The target is a bacterial helix-turn-helix domain-containing protein: MAVSPFDNYLDLVEAARILRIHPQSLRRLIKQKKIPAVLFAGKYLIERDKLEMFKANYDPRPGRKPIRRLL

The starting antibody Fv, numbered sequentially along each chain, is: VH: QVQLVQSGAEVKKPGASVKVSCRASGYIFLDYLISWVRQAPGQGLEWMGWINAALGLTDYSQKLQGRVTMTTDTSTNTVYMELRTLQSDDTAVYYCARLELGRSGSRFLLIMDVWGQGTTVTVSS VL: DVVMTQSPLSLPVTLGQPASISCRSSQSVLVSNNVYNLNWFQQGPGQSPRRLIYKATNRSSGVPDRFSGSGSGTDFTLKISRVEAEDVGVYYCMQLLHSPHTFGGGTKVEIK

The predicted pose of the binder on its target:
């Protein structure tokens, strides 16, 4: 069974869940060009591998702050 | 009204190629995909693949063994399907159909809604 | 490949009587939480297919309410509560969740 090319894309909600932030915060990151996403038919599509690369570079600082609405 | 209007009938010899067009109107072309489906005489429907012009993505049926190429012309809202190395069992009516990228919860799904009128391609020696 | 198996292959019906068409998928077509990527098309003689049902149960705009879709898991049904003359043609189920997208073999509905 072949994998559909759309299997490599996440919607905003699932991508935000993987990053452990609110979807609204992720939308701000996308609009600020801090994480790559494609807008198709009014929907953000985030490639899984690009999300994982962003997540790997995300480094919450010691002394935990509330998750900001990312902007 | 959403319309998909296809090019006219084709008669081809084995070994040739055919390129069928599908012109879209009545909707935002780059917001949807176009799928191609064929139907041999007296037979059922067979999926050939789809193209997403906005993202530059395609997915082709492996049964066609790399003989199919789909392209778009966004200036005319037209999708093309080219099938190469034709054989007699490629004789069929070829349809384009529109796909919407819909949603169920956090999951995407494809939804097929509007079909073109069909293009008869006859491959005979 | 997901195999879509329809039954019956031929369905002669009397005008005004109900018709029922079965479609079974060889693999799950569940998208999420009771939403299935299972679609029904009708193809009249010499015509393009037209969509009747999407997401297993949703009737397309302009489709009469005598058409209904149901099912879960891998077993799905299209019902016509009272067959009319314009309902003749071949009915296909289709899944678009897995590549390749696949159709059932068709069920020919005709008035006897």
């Amino acid at each position: 069974m072949a994998v559909s090319p759309f299997d490599n894309y996440l919607d905003l909600v699932e991508a935000a869940r993987i990053l452990r932030i609110h979807p609204q915060s992720l939308r701000r990151l996308i609009k600020q060009k801090k994480i790559p996403a494609v807008l198709f038919a009014g929907k953000y599509l985030i490639e899984r591998d690009k999300l994982e690369m962003f997540k790997a570079n995300y480094d919450p600082r010691p002394g935990r702050k509330p998750i900001r609405r990312l902007l | 009204q959403v319309q998909l209007v296809q090019s006219g009938a084709e008669v081809k010899k084995p070994g040739a190629s055919v390129k069928v067009s599908c012109r879209a109107s009545g909707y935002i072309f780059l917001d949807y995909l176009i799928s191609w489906v064929r139907q041999a005489p007296g037979q059922g429907l067979e999926w050939m693949g789809w193209i997403n012009a906005a993202l530059g993505l395609t997915d082709y049926s492996q049964k066609l063994q790399g003989r199919v190429t789909m392209t778009t012309d966004t200036s005319t809202n037209t999708v093309y399907m080219e099938l190469r190395t034709l054989q007699s069992d490629d004789t069929a009516v070829y349809y384009c159909a529109r796909l919407e990228l819909g949603r169920s919860g956090s999951r995407f799904l494809l939804i097929m809604d509007v079909w073109g009128q069909g293009t008869t391609v006859t491959v005979s020696s | 490949d997901v195999v879509m198996t329809q039954s019956p292959l031929s369905l002669p019906v009397t005008l005004g009587q109900p018709a029922s068409i079965s479609c079974r998928s060889s693999q799950s077509v569940l998208v999420s939480n009771n939403v299935y990527n299972l679609n029904w098309f009708q193809q009249g003689p010499g015509q393009s297919p037209r969509r009747l049902i999407y997401k297993a149960t949703n009737r397309s705009s302009g489709v009469p309410d005598r058409f209904s879709g149901s099912g879960s898991g891998t077993d799905f049904t299209l019902k016509i509560s009272r067959v009319e003359a314009e309902d003749v043609g071949v009915y296909y189920c289709m899944q678009l969740l897995h590549s390749p997208h696949t159709f059932g073999g068709g069920t020919k509905v005709e008035i006897k």

None of these binders has been made or tested, so all structures and outcomes are predictions.

## Candidate 1

Heavy D31S/D59N ranks level with the starting design, which remains the running best. In CDR-H1, heavy S31 rests against target A41 as the aspartate does, and in CDR-H2, heavy N59 keeps the contact with target P5. Both target residues are nonpolar, which may explain why removing the negative charges matters little.

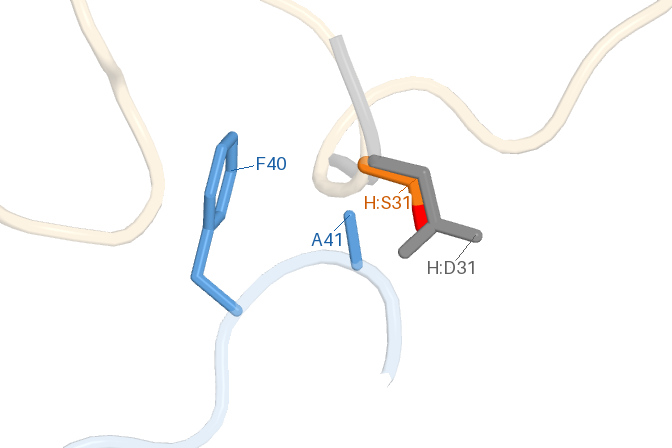
Heavy D31S beside target F40 and A41, with the old side chain gray, the new one orange and the target blue, as in all close-ups. Only one of the repeated predictions is pictured each time, with dashes for its possible hydrogen bonds; the discussion ignores those that don't recur across predictions.

## Candidate 2

Heavy L30P/D31Q, both in CDR-H1, is computed to be unfavorable. Originally, heavy L30 grazes target F40 and heavy D31 meets target A41, but the variant cannot be placed reliably. Proline restricts the backbone and might distort the loop, though its effect cannot be separated from the glutamine's.

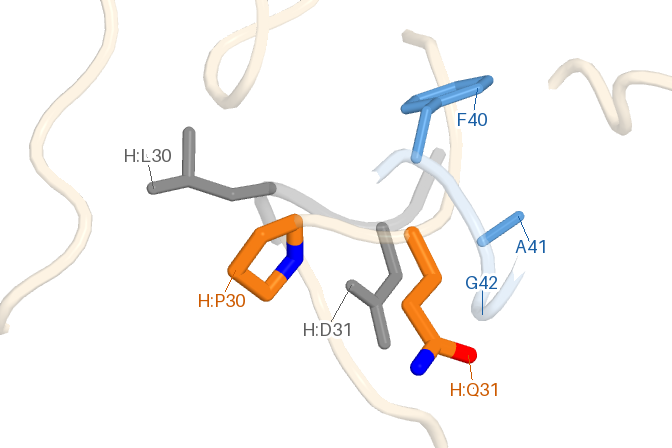
Heavy L30P/D31Q near target F40, A41 and G42.

## Candidate 3

Heavy R103K, in CDR-H3, comes out ahead in the prediction and becomes the running best. Lysine keeps arginine's salt bridge to target D11 and also lies against target D11 and K43. Nearby, heavy F108 gains contact with target L10, and heavy L110 with target F6. The slimmer side chain may let the loop settle closer while preserving the charge pair.

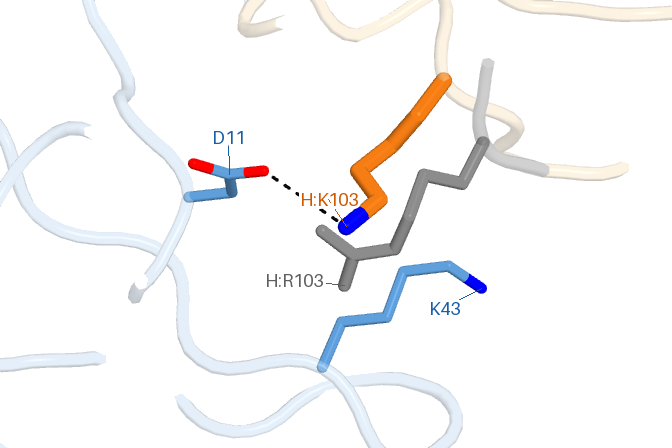
Heavy R103K with target D11 and K43.

## Candidate 4

Heavy D59M/K103I/F108L ranks lower than the running best. Heavy M59 makes firmer contact with target P5, but heavy I103, while still touching target D11 and K43, cannot form the salt bridge. Heavy L108 keeps target Y9 and L45 and adds F6, yet gives up L10 and D11. Heavy L101 also loses target L45. These CDR-H3 losses plausibly outweigh the gains.

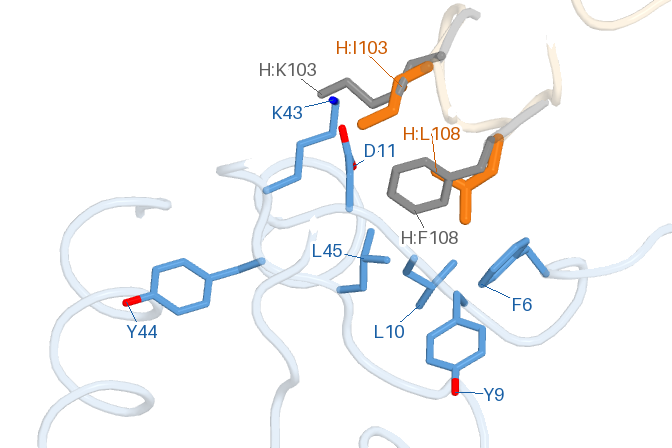
Heavy K103I/F108L among target F6, Y9, D11, K43 and L45.

## Candidate 5

Heavy A54L with light L97H is computed to be favorable, and both swaps join the running best. In CDR-H2, heavy L54 offers the ring of target F40 more nonpolar surface than alanine does. In CDR-L3, light H97 brushes target S4, where leucine has no lasting contact. Heavy S106 also gains a hydrogen bond to target D11, and heavy D59 closes on target P5. Neither swap can be credited alone.

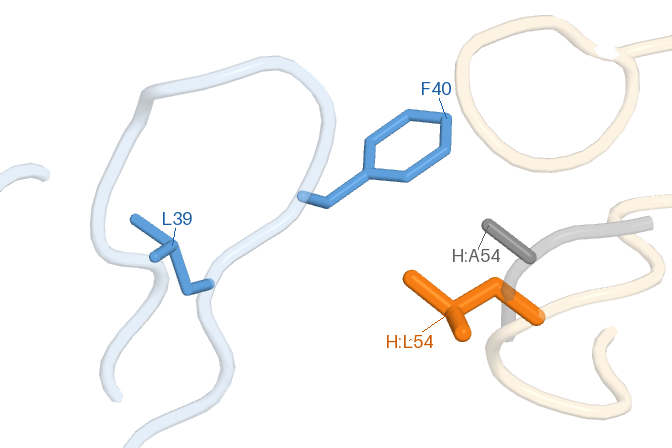
Heavy A54L beside target L39 and F40.

## Candidate 6

With heavy I28T/F108W, the ranking hardly moves, and neither swap is kept. Heavy position 28 stays clear of the target. Tryptophan retains phenylalanine's contacts with target D11, K43 and L45, trades L10 for F6, and hydrogen-bonds to the Y9 backbone. Heavy L57 gains target F6 while heavy L110 loses it, and the heavy S106 hydrogen bond disappears. Gains and losses seem to cancel.

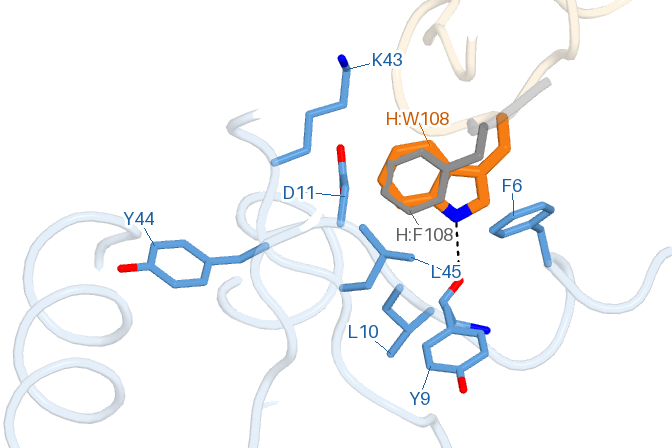
Heavy F108W among target F6, Y9, L10, D11, K43 and L45.

## Candidate 7

Heavy L57I/G102I/K103R falls far behind in the prediction. Heavy I57 loses leucine's faint contact with target Y9, and heavy I102 only skims target K43, as glycine does. Arginine keeps the salt bridge but loses target K43, the reverse of candidate 3. Heavy S106 loses its hydrogen bond, and heavy F108 leaves target Y9. Replacing a flexible glycine with a branched residue may add strain to CDR-H3.

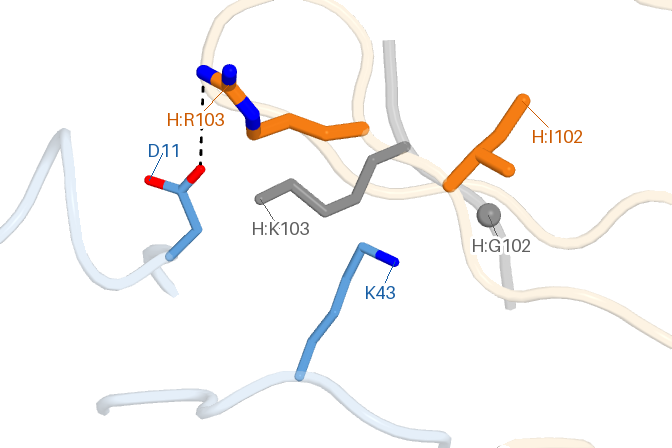
Heavy G102I/K103R with target D11 and K43.

## Candidate 8

Heavy N52F, in CDR-H2, is computed to be neutral and is not retained. Asparagine touches only target F40, whereas the ring spans P5, F6 and F40. Heavy D31 gains a hydrogen bond to the target A41 backbone, and heavy F108 and L110 reach target F6 and P5, respectively. However, heavy L33 and W50 lose target F6, and heavy D59 loses target P5. The ring appears mostly to take over surface its neighbors already cover.

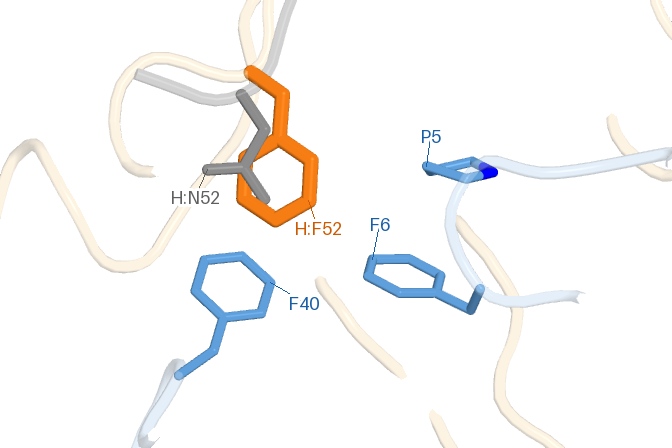
Heavy N52F against target P5, F6 and F40.

## Candidate 9

Heavy L101Y/G105H/F108K, all in CDR-H3, ranks far lower. The binder shifts position, and heavy Y101 keeps target F6 and F40 and adds P5, but loses L45 and leucine's backbone hydrogen bond to K43. Heavy H105 loses glycine's faint touch on target D11, heavy K108 abandons the whole patch that phenylalanine covers, and the heavy K103 salt bridge breaks. New hydrogen bonds to the backbone of target A41 and Y9 do not make up the difference. A charged lysine probably suits the surface around target L45 poorly.

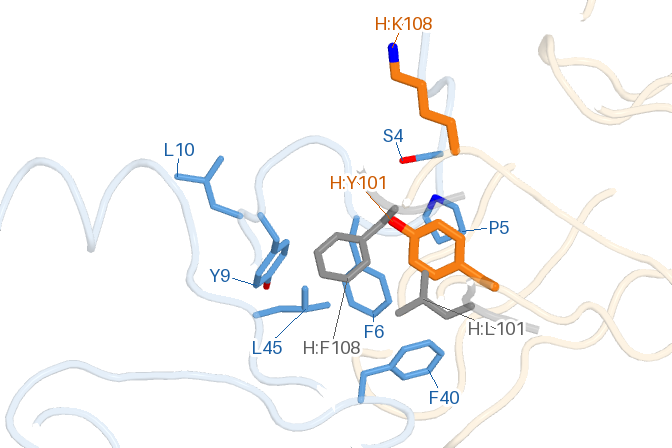
Heavy L101Y/F108K near target P5, F6, Y9, F40 and L45.

## Candidate 10

Heavy L54D/S106N/F108N is computed to be strongly unfavorable. No dependable bound structure emerges, so the new contacts are unknown. The swaps put a charge where leucine meets target F40, alter the serine that bonds to target D11, and replace the ring over target Y9, L10 and L45 with a small amide. Losing nonpolar surface at both sites is a likely cause.

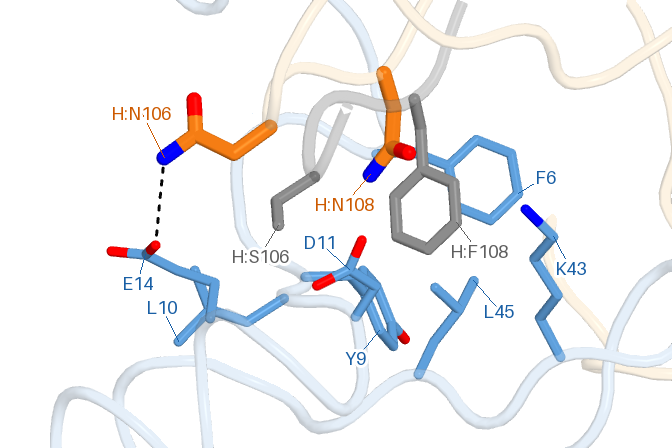
Heavy S106N/F108N near target Y9, L10, D11, K43 and L45.

## Candidate 11

Heavy D31N with light S99I leaves the ranking essentially unchanged and is set aside. Heavy N31 still meets target A41. In CDR-L3, light I99 merely grazes target A2 and V3, as serine does, so its extra bulk finds little to bury. Heavy W50 loses target F6 and heavy D59 loses target P5, without evident cost.

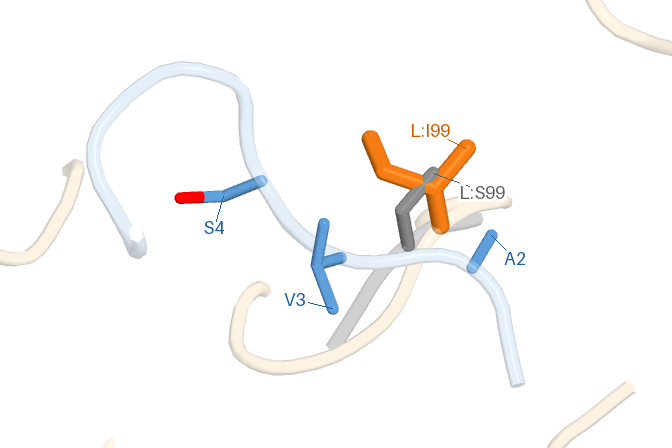
Light S99I near target A2, V3 and S4.

## Candidate 12

The prediction puts heavy L55Q/L57R far behind, and the variant has no trustworthy placement. In the running best, heavy L55 nestles against target F6 and V38, while heavy L57 lightly touches target Y9. Polar and charged side chains at this tip of CDR-H2 would probably be costly to bury against such hydrophobic residues.

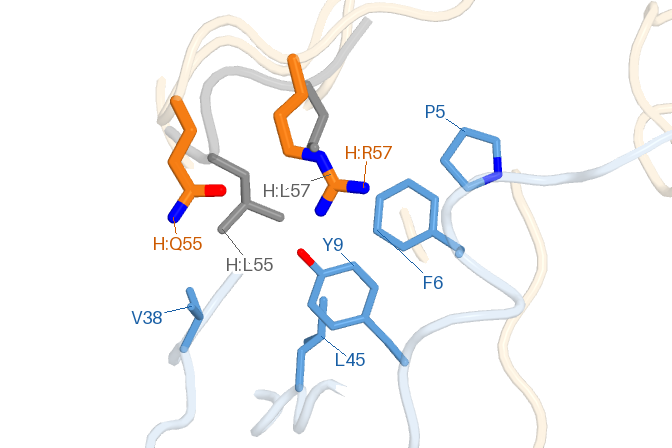
Heavy L55Q/L57R laid onto the earlier design's pose, near target F6, Y9 and V38.

## Candidate 13

Heavy D31F/L55Y also ranks far lower. Its binding geometry is uncertain, so the fate of the heavy 31 contact with target A41 and the heavy 55 contacts with target F6 and V38 is unknown. Either ring could be too bulky. Together with candidate 12, this suggests that heavy 55 suits a midsized aliphatic residue, although it is never changed alone.

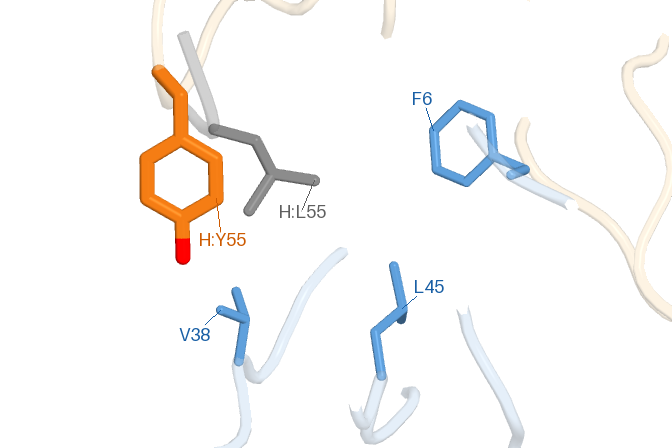
Heavy L55Y laid onto the earlier design's pose, near target F6, V38 and L45.

## Candidate 14

Heavy L30G/W50E comes out far behind, with no convincing model of the complex. Heavy W50, in CDR-H2, normally lies against target P5 and F6, and glutamate replaces that broad aromatic face with a charge. Glycine removes the slight contact of heavy L30 with target F40 and may loosen CDR-H1. Either could contribute.

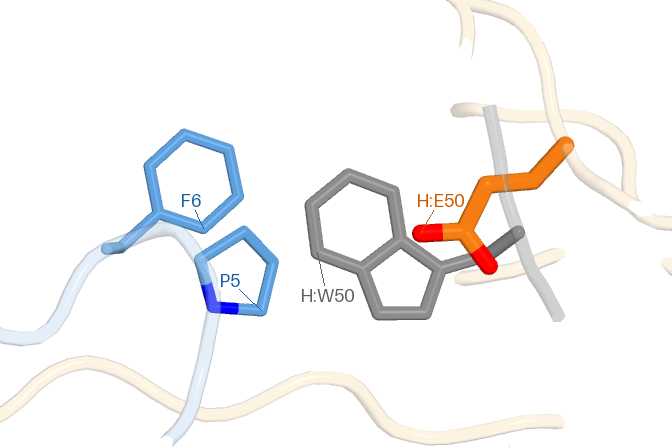
Heavy W50E beside target P5 and F6.

## Candidate 15

Heavy N52I/D59M ranks about even with the running best and is not carried forward. Heavy I52 adds target F6 to the F40 contact, while heavy M59 lacks aspartate's contact with target P5. Heavy F108 gains target F6, heavy W50 loses it, and light S99 forms a backbone hydrogen bond with target A2. As in candidate 8, contacts seem mainly to be redistributed.

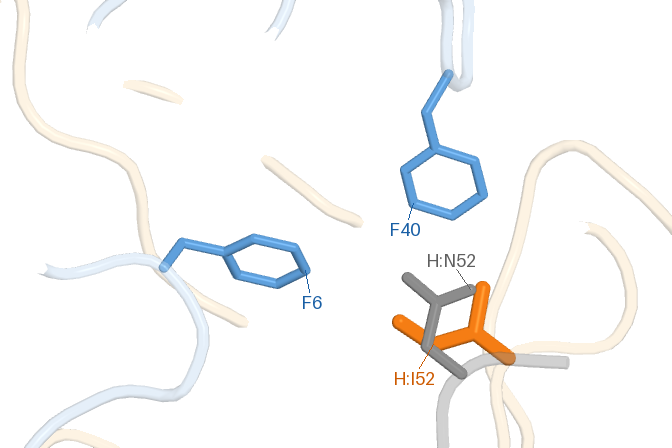
Heavy N52I with target F6 and F40.

## Candidate 16

Heavy D31R/S106G is computed to be unfavorable. Arginine keeps the contact with target A41, but glycine has no hydroxyl to bond to target D11 and only skirts Y9, L10, D11 and E14. Heavy L33 also loses target F6, and heavy D59 loses target P5. The missing hydrogen bond may matter, but candidate 6 loses it without falling behind, so a looser loop or the arginine may contribute.

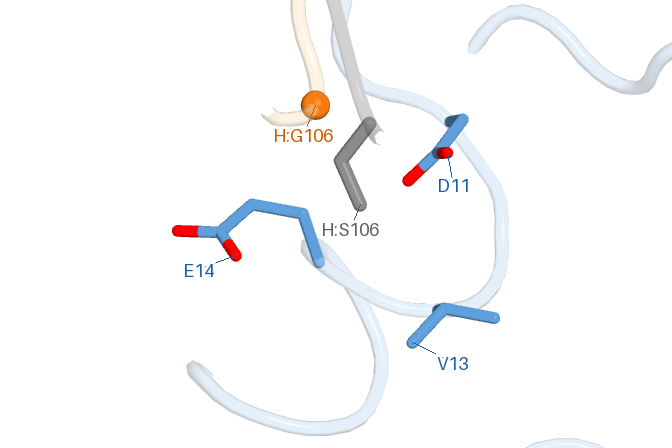
Heavy S106G near target D11, V13 and E14.

## Candidate 17

Heavy N52F/S104A with light L38V ranks higher and becomes the running best. As in candidate 8, heavy F52 spreads from target F40 onto P5 and F6, heavy D31 bonds to the target A41 backbone, and heavy L33, W50 and D59 give up the same contacts. This time heavy L101 also presses against target A41 and K43. Neither heavy 104, in CDR-H3, nor light 38, in CDR-L1, has a stable target contact before or after. Since heavy N52F alone is neutral, one or both may help indirectly, but the contacts do not show how.

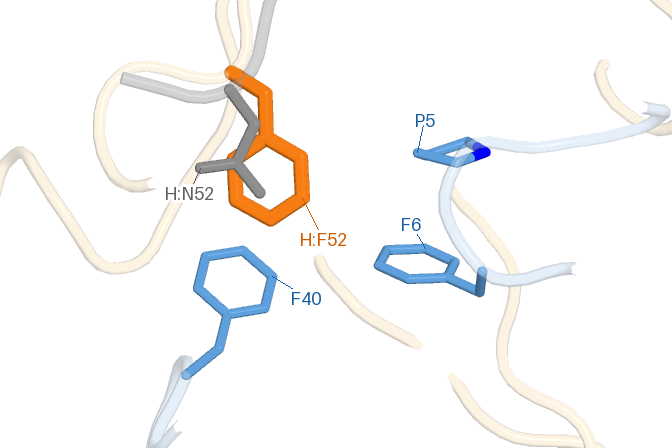
Heavy N52F against target P5, F6 and F40.

## What the target wants

Candidate 17 is the best overall, carrying heavy N52F/A54L/R103K/S104A and light L38V/L97H. It ranks far higher than the start, with moderate confidence in the predicted interface.

Its sequence is: VH: QVQLVQSGAEVKKPGASVKVSCRASGYIFLDYLISWVRQAPGQGLEWMGWIFALLGLTDYSQKLQGRVTMTTDTSTNTVYMELRTLQSDDTAVYYCARLELGKAGSRFLLIMDVWGQGTTVTVSS VL: DVVMTQSPLSLPVTLGQPASISCRSSQSVLVSNNVYNVNWFQQGPGQSPRRLIYKATNRSSGVPDRFSGSGSGTDFTLKISRVEAEDVGVYYCMQLHHSPHTFGGGTKVEIK

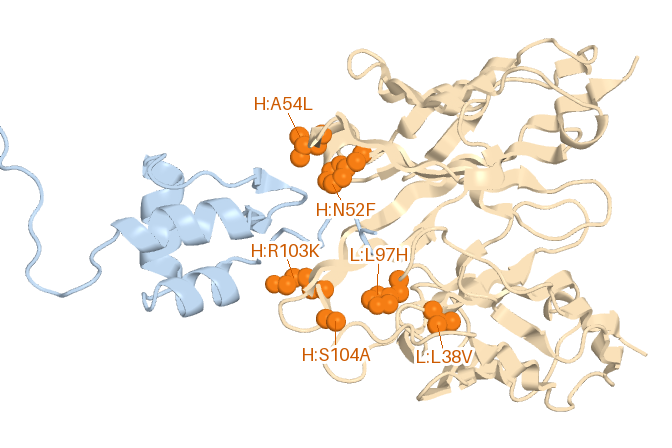
The final complex, with the target pale blue, the binder pale orange and side chains that differ from the start as orange spheres.

The predictions favor a largely hydrophobic heavy-chain surface over target loop residues P5 and F6 and strand residues V38, F40 and L45. Aromatics at heavy 50 and 52 and leucines at heavy 33, 54, 55, 101 and 110 supply much of it. Heavy 108 suits phenylalanine or tryptophan, reaching across target F6, D11, K43 and L45.

At target D11, the predictions favor a salt bridge from heavy 103, with lysine ahead of arginine, alongside a hydrogen bond from heavy S106. Heavy 31 tolerates aspartate, serine or asparagine beside target A41. The light chain contributes little direct contact, mainly H97 against target V3.

The computed rankings argue against polar or charged residues at heavy 50, 54, 55 and 108, larger ones at heavy 55, 101 and 102, and proline or glycine at heavy 30. These warnings all come from combined swaps, so each is tentative for any single position.